# Reading a nanobody's interface with HlyU

The starting design is a nanobody that sits against a strand and neighbouring loops of its target, the transcriptional activator HlyU from Hoeflea. Every structure and binding effect described here is computed, not measured.

Target sequence: MAGILGSIRNLFGGKSASSPPVAANEPETYKDCQIYAEPMPEGGQWRLAGRIVKGEGEAAREHKFIRADIFTNRDEVEAATYRKARQIIDEQGPALFR

Starting nanobody: EVQLVESGGGVVQPGGSLRLSCAASGFTISDFFMYWYRQAAGIERELIASIFTNGETEYVDSVKGRFTISRDNSENTMYLQMNSLRAEDTGLYYCAALNPKSRQFGFLYWGQGTLVTVSS

This is the structural model for those sequences.
Amino acid sequence: MAGILGSIRNLFGGKSASSPPVAANEPETYKDCQIYAEPMPEGGQWRLAGRIVKGEGEAAREHKFIRADIFTNRDEVEAATYRKARQIIDEQGPALFR
Amino acid sequence: EVQLVESGGGVVQPGGSLRLSCAASGFTISDFFMYWYRQAAGIERELIASIFTNGETEYVDSVKGRFTISRDNSENTMYLQMNSLRAEDTGLYYCAALNPKSRQFGFLYWGQGTLVTVSS
Repeated sequence: MAGILGSIRNLFGGKSASSPPVAANEPETYKDCQIYAEPMPEGGQWRLAGRIVKGEGEAAREHKFIRADIFTNRDEVEAATYRKARQIIDEQGPALFR
Repeated sequence: EVQLVESGGGVVQPGGSLRLSCAASGFTISDFFMYWYRQAAGIERELIASIFTNGETEYVDSVKGRFTISRDNSENTMYLQMNSLRAEDTGLYYCAALNPKSRQFGFLYWGQGTLVTVSS
């Protein structure tokens, strides 16, 4: 294939590209937070992972997490990530971003 | 600058024990989510144990009951106590750190790894 520079856009959007742009993930809104499910590939399976965002623009705060749960199905890990994030929000409340 | 330095790896017989250490500098470990990963030959790294900022821990099924993650905040050091070791526990063991408040998505800081070999 042509040099890496000539194919950078394709590489980022192709088979070896990292995560898609943020717009490709639809967040779930929960208690003024946006939950992004961003599971991590591990040996053909999916690790439960995501981030919880509160606020807008430069004032936005994030809480990232990676958990021990692992799934073979992408849809299942995404659903589990939303459930875990809701638990995190409920348990930690305002302290989540302190 | 964030640094993680693992130690305590070695050769041990099946059924034996090892304690791994992860000395952290450049950040306070109680402010970060801390993890142990391992990598067997030919396999991607896998998460095996976690300790969160509130002190809660999690383990993958393959190590539950045998491994204990802990930290000593006064020494800024995380540990992995590994008991009842099996041949399949052989691999490179990495500590990793995630700043949950960082807006840098998906970024883990990694140590260099310490080798654990379980053999008769």

Residues are numbered sequentially along each chain, not by an antibody scheme. The binder's first recognition loop, CDR1, lays Phe33 and Tyr35 along the target strand from His63 to Ile66. CDR2 meets the following target loop at Arg67 and Ala68, while much of CDR3 gathers around target Lys64 and Ile66. The nanobody's framework reaches target Glu42, Gly43 and Arg47.

## 1. S102R and Q104D

What happens when S102R and Q104D put opposite charges into CDR3? The mutant is predicted to bind far worse than the start. Binder Ser102 and Gln104 both make backbone hydrogen bonds with target Lys64, and the mutant has no reliable pose. The new charges may disturb the loop's shape, though either edit could be responsible.

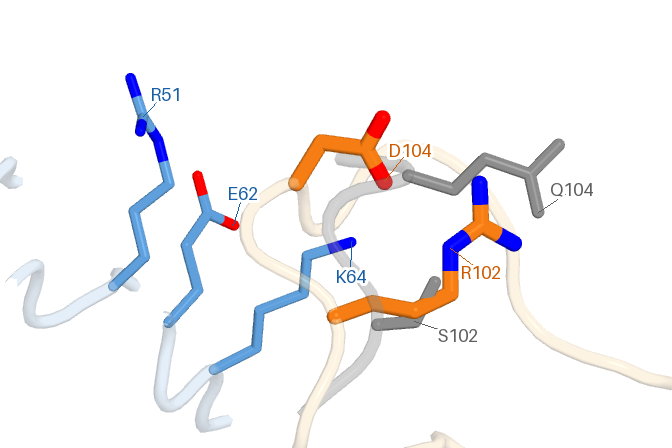
S102R and Q104D overlaid on the earlier pose, with old side chains gray, new ones orange, and target Arg51, Glu62 and Lys64 blue. In every panel, a dashed line is a polar contact in that particular model; the text follows the consensus of the predictions, so the two can differ.

## 2. E58D and Y59M

How does CDR2 respond to E58D and Y59M? Predicted affinity decreases sharply. Binder Glu58 forms a salt bridge with target Arg67 and hydrogen-bonds to the backbone of target Ala68, which binder Tyr59 only grazes. Aspartate keeps the charge but may lack the reach, although the second edit and an uncertain pose leave this unproven.

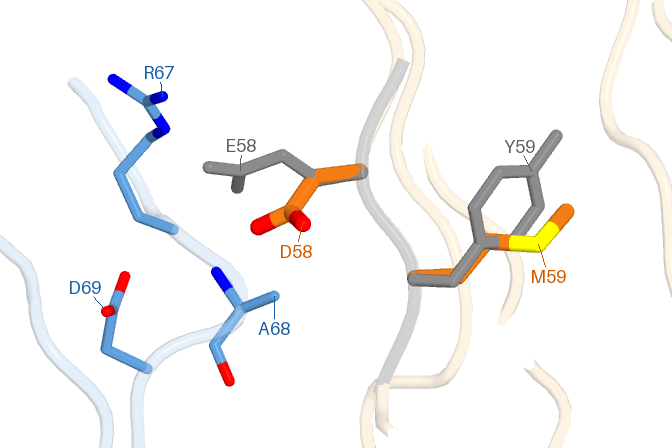
E58D and Y59M on the earlier pose, beside target Arg67, Ala68 and Asp69.

## 3. L98S and S102E

What if L98S and S102E make CDR3 more polar? The pair is expected to hurt badly. Binder Leu98 rests against target Lys64 and Ile66, and binder Ser102 shares a backbone hydrogen bond with that lysine. The mutant cannot be placed confidently, so lost packing cannot be told apart from a disturbed loop.

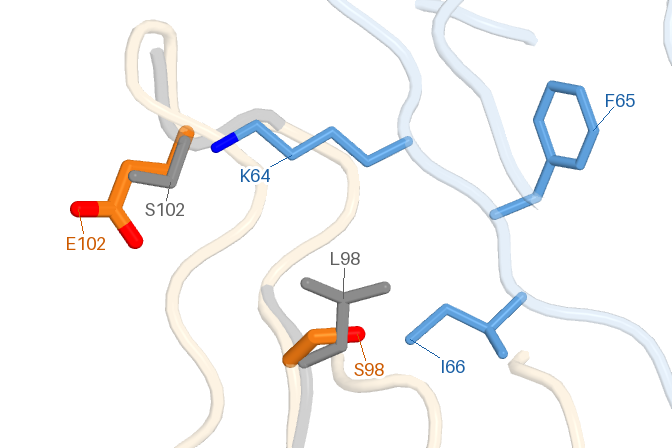
L98S and S102E on the earlier pose, with target Lys64, Phe65 and Ile66.

## 4. N54I

What does N54I, a swap from amide to branched hydrocarbon in CDR2, do? Predicted binding is much weaker. Binder Asn54 has no lasting contact with the target, and the mutant finds no dependable pose. The contacts do not explain this result.

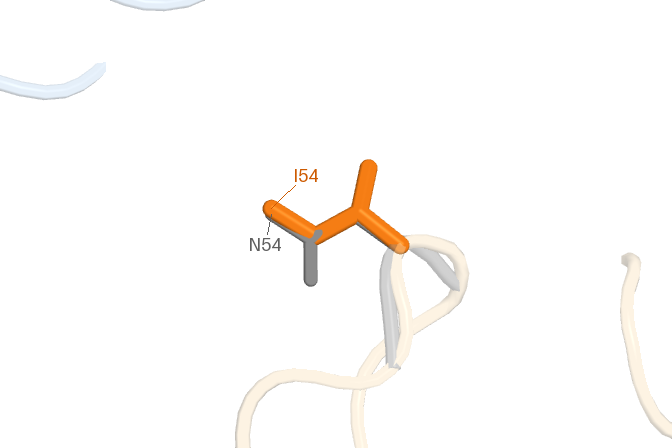
N54I on the earlier pose, with no target residue near enough to draw.

## 5. Y59H and L108Y

How do Y59H in CDR2 and L108Y in CDR3 fare together? They are predicted to be very harmful. In the start, binder Tyr59 brushes target Ala68 and binder Leu108 leans on target Ile66. A bulky tyrosine may fit poorly in the leucine's place, but the mutant's pose is unresolved and neither edit is tested alone.

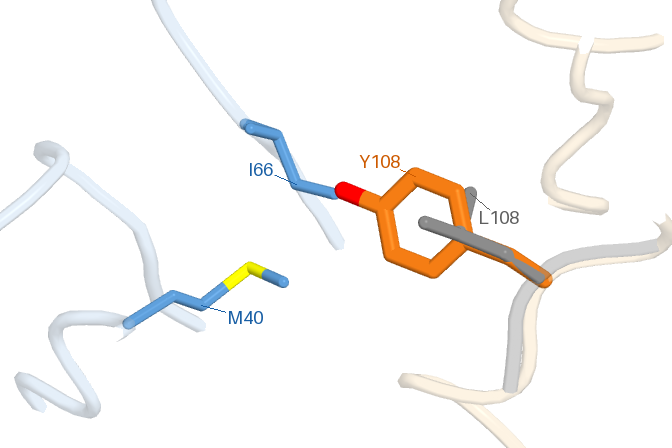
L108Y on the earlier pose, near target Met40 and Ile66.

## 6. Y35S

What follows when Y35S trades a CDR1 tyrosine for serine? Predicted affinity decreases steeply, and no convincing pose remains. Binder Tyr35 both lies against target Ile66 and hydrogen-bonds to its backbone. Serine keeps a hydroxyl, but without the ring it probably can neither fill the space nor reach that backbone.

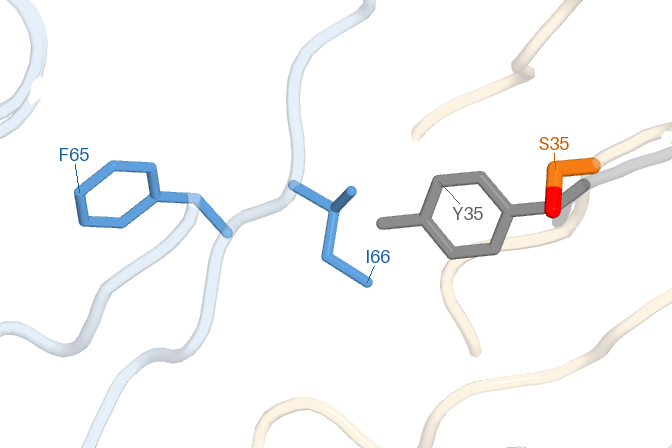
Y35S, with target Phe65 and Ile66.

## 7. E58N and S102T

What comes of pairing E58N in CDR2 with S102T in CDR3? This mutant is predicted to bind far worse, and its placement is uncertain. Asparagine lacks the charge that binder Glu58 offers target Arg67, while threonine adds a branch where binder Ser102 bonds with target Lys64. Losing the salt bridge is a plausible cause, though it is not isolated.

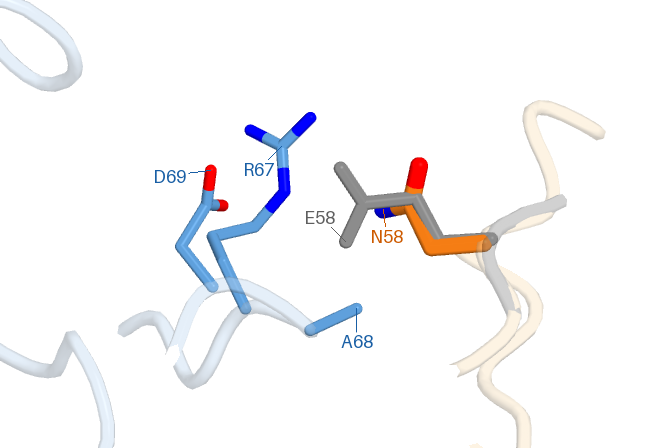
E58N on the earlier pose, facing target Arg67, Ala68 and Asp69.

## 8. L98Q and F105H

How does CDR3 take the polar replacements L98Q and F105H? Predicted binding is far weaker. Binder Leu98 contacts target Lys64 and Ile66, and binder Phe105 lies against target Arg51. Polar groups cost more to bury, which may matter here, but there is no trustworthy pose to check.

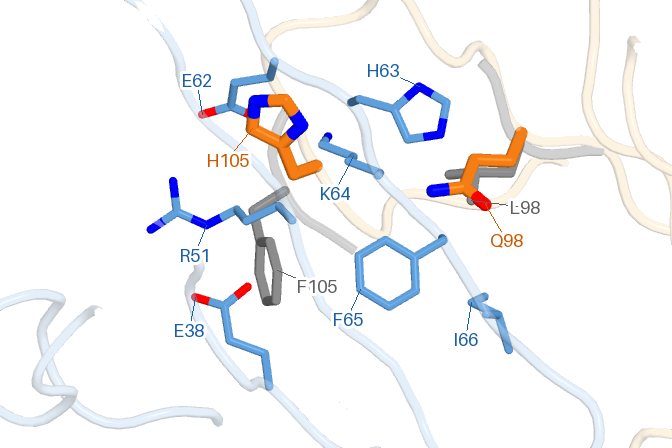
L98Q and F105H on the earlier pose, among target residues including Arg51, Lys64 and Ile66.

## 9. F105E and G106L

What about the neighbouring CDR3 edits F105E and G106L? They are expected to hurt, so the start remains the best design so far. Glutamate removes the ring that meets target Arg51, and leucine adds bulk where binder Gly106 skims target Lys64. The loop may need glycine's flexibility, though the mutant's contacts cannot be read with confidence.

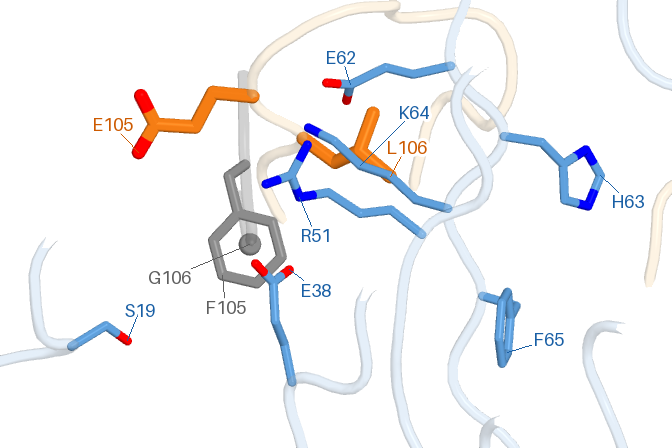
F105E and G106L on the earlier pose, with target residues including Glu38, Arg51 and Lys64.

## 10. N54I and L108D

What happens when N54I comes with L108D in CDR3? Predicted affinity increases, and both edits carry forward into the best design so far. Binder Asp108 exchanges leucine's packing against target Ile66 for a salt bridge with target Lys64, while binder Ile54 makes no stable contact.

Elsewhere, binder Tyr37 gains a hydrogen bond to target Glu42, as does binder Arg103 to the backbone of target Ala60. Binder Ser102 changes how it bonds to target Lys64, and binder Phe33 leaves target His63. Because this mutant differs from mutant 4 only by L108D, the aspartate accounts for the difference between them, probably through charge pairing.

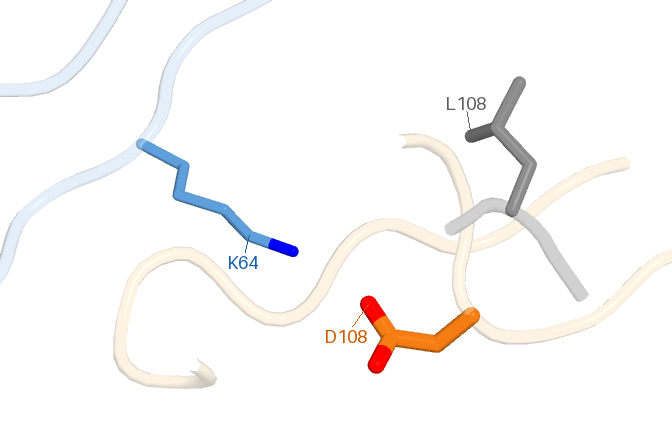
L108D beside target Lys64, with the old binder laid onto the new pose.

## 11. F52T and F107P

What is the effect of replacing phenylalanines through F52T in CDR2 and F107P in CDR3? The mutant is predicted to bind worse than mutant 10 and is set aside. Binder Thr52 loses the ring's contact with target Arg67, whereas binder Pro107 still meets target Ile66. Among other shifts, the hydrogen bond from binder Tyr37 to target Glu42 disappears. The lost arginine packing may be the cause, but proline could also strain CDR3.

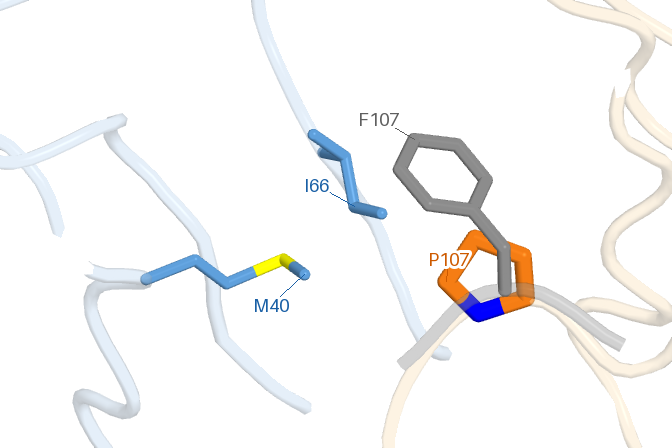
F107P, with target Met40 and Ile66.

## 12. L98A and F105M

Where do L98A and F105M in CDR3 lead? Predicted binding is stronger, making this the best design so far. Binder Leu98 had pressed against target Lys64, Phe65 and Ile66, and alanine only grazes the lysine and isoleucine. Binder Met105 reaches target Glu38, whereas Phe105 had no steady partner in mutant 10. Binder Ser102 loses its hydrogen bond to target Lys64. This comparison alone cannot assign credit to either edit.

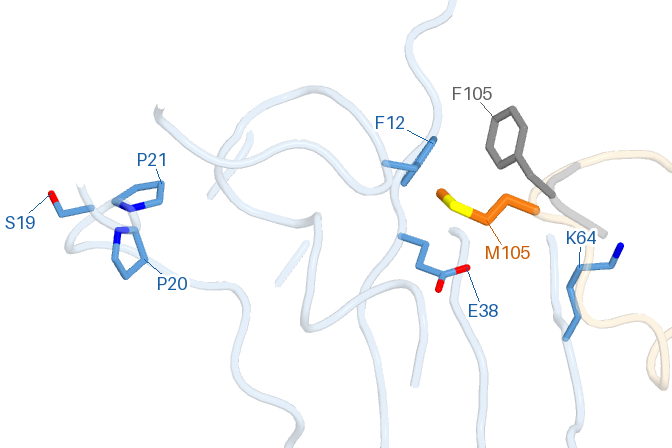
F105M, with target residues including Phe12, Glu38 and Lys64.

## 13. M105F

What if M105F puts the CDR3 phenylalanine back? The edit is predicted to be helpful and is kept. The ring retains the contact with target Glu38 and adds target Met40, plausibly because it offers a broader nonpolar face.

The best design so far now differs from mutant 10 only by L98A, so alanine is itself favored in this setting. Its small size may let CDR3 settle more comfortably, despite making less contact itself.

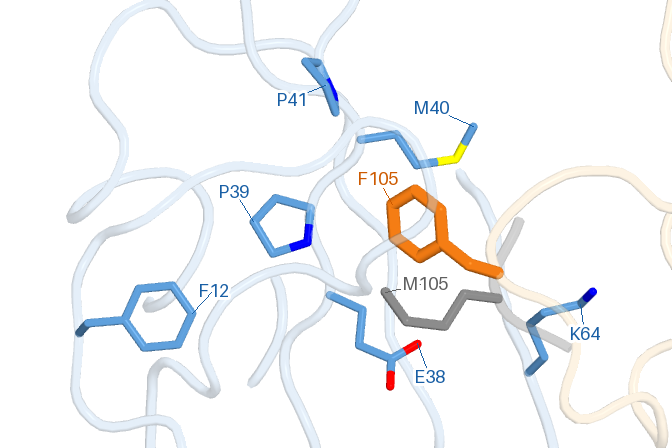
M105F, with target residues including Glu38, Pro39, Met40 and Pro41.

## 14. D108M

How does D108M, from acidic to nonpolar in CDR3, compare? Predicted affinity decreases greatly relative to mutant 13, and the pose becomes unreliable. Methionine cannot form the salt bridge that binder Asp108 makes with target Lys64, which supports the inference that this charge pair helps anchor the design.

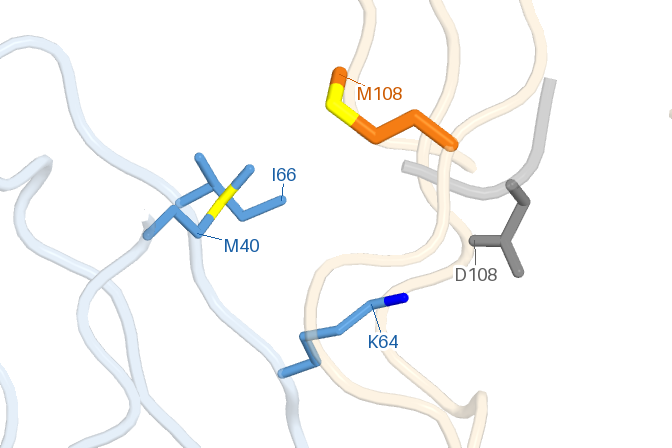
D108M on the earlier pose, near target Met40, Lys64 and Ile66.

## 15. Y35I

What does Y35I do in CDR1? It is expected to hurt severely. Binder Ile35 keeps neither tyrosine's packing against target Ile66 nor its hydrogen bond to that backbone. Binder Phe33 picks up target Ile66 and binder Phe105 reaches target Pro41, but binder Glu58 loses target Ala68 and binder Tyr37 stops packing against target Glu42. Together with Y35S, this suggests that the position needs tyrosine's long ring and hydroxyl, since neither a small polar nor a branched nonpolar side chain substitutes.

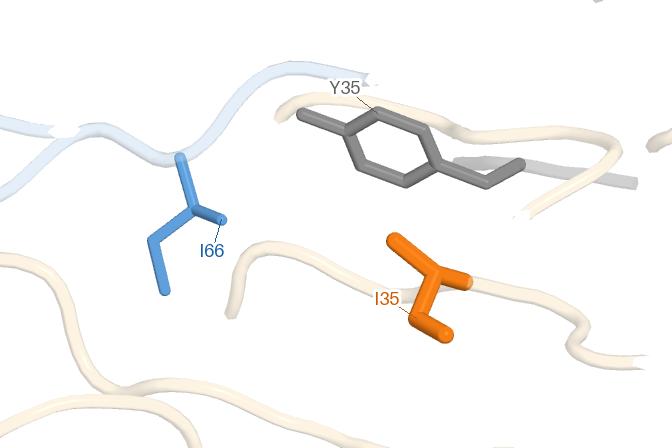
Y35I beside target Ile66.

## 16. F52W and G106D

What results from F52W in CDR2 with G106D in CDR3? Predicted binding is much weaker, and neither edit is kept. In the best design so far, binder Phe52 rests on target Arg67 and binder Gly106 makes a backbone hydrogen bond with target Lys64. Tryptophan may crowd its site, or aspartate may distort the loop; with no secure pose, both remain possible.

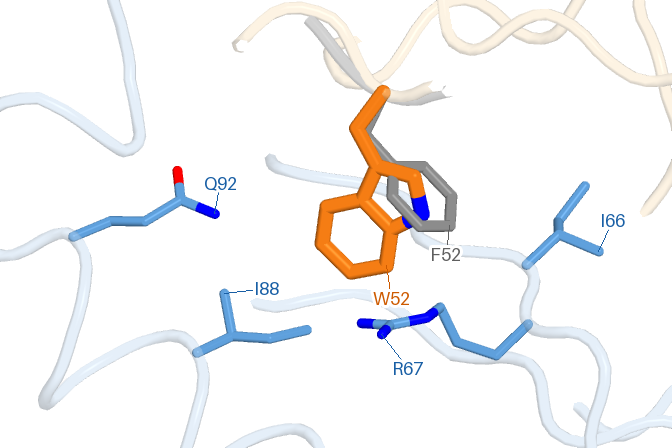
F52W on the earlier pose, with target Ile66, Arg67, Ile88 and Gln92.

## The resulting design

Mutant 13 is the best overall. It carries N54I, L98A and L108D, has a confidently modelled interface, and is predicted to bind far better than the start.

Final nanobody: EVQLVESGGGVVQPGGSLRLSCAASGFTISDFFMYWYRQAAGIERELIASIFTIGETEYVDSVKGRFTISRDNSENTMYLQMNSLRAEDTGLYYCAAANPKSRQFGFDYWGQGTLVTVSS

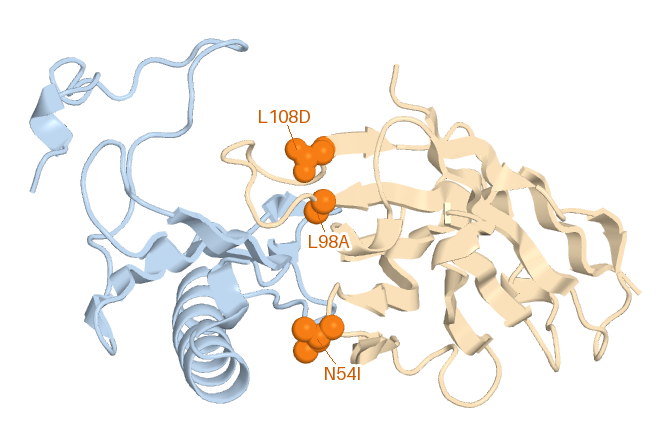
The whole final complex, with the target pale blue, the binder pale orange, and side chains that differ from the start as orange spheres.

## What HlyU wants from a binder

The predictions favor a binder organized around target Lys64, Ile66 and Arg67. The lysine takes a salt bridge from binder Asp108 and backbone hydrogen bonds with binder Pro100, Gln104 and Gly106. The isoleucine takes aromatic packing from binder Tyr35 and Phe107, with the tyrosine also bonding to its backbone. The arginine is met by the ring of binder Phe52 and the negative charges of binder Glu56 and Glu58.

Around that core, the predictions favor a small alanine at binder position 98, and phenylalanine over methionine at 105, against target Glu38 and Met40. Binder Ile54 touches target Gln92 in the final model, but no comparison shows that it helps.

The clearest things to avoid are replacing binder Tyr35, swapping binder Asp108 for a nonpolar residue, and introducing N54I alone. The predictions also lean toward leaving binder Phe52, Glu58, Ser102 and Gly106 as they are, though that evidence comes only from paired edits.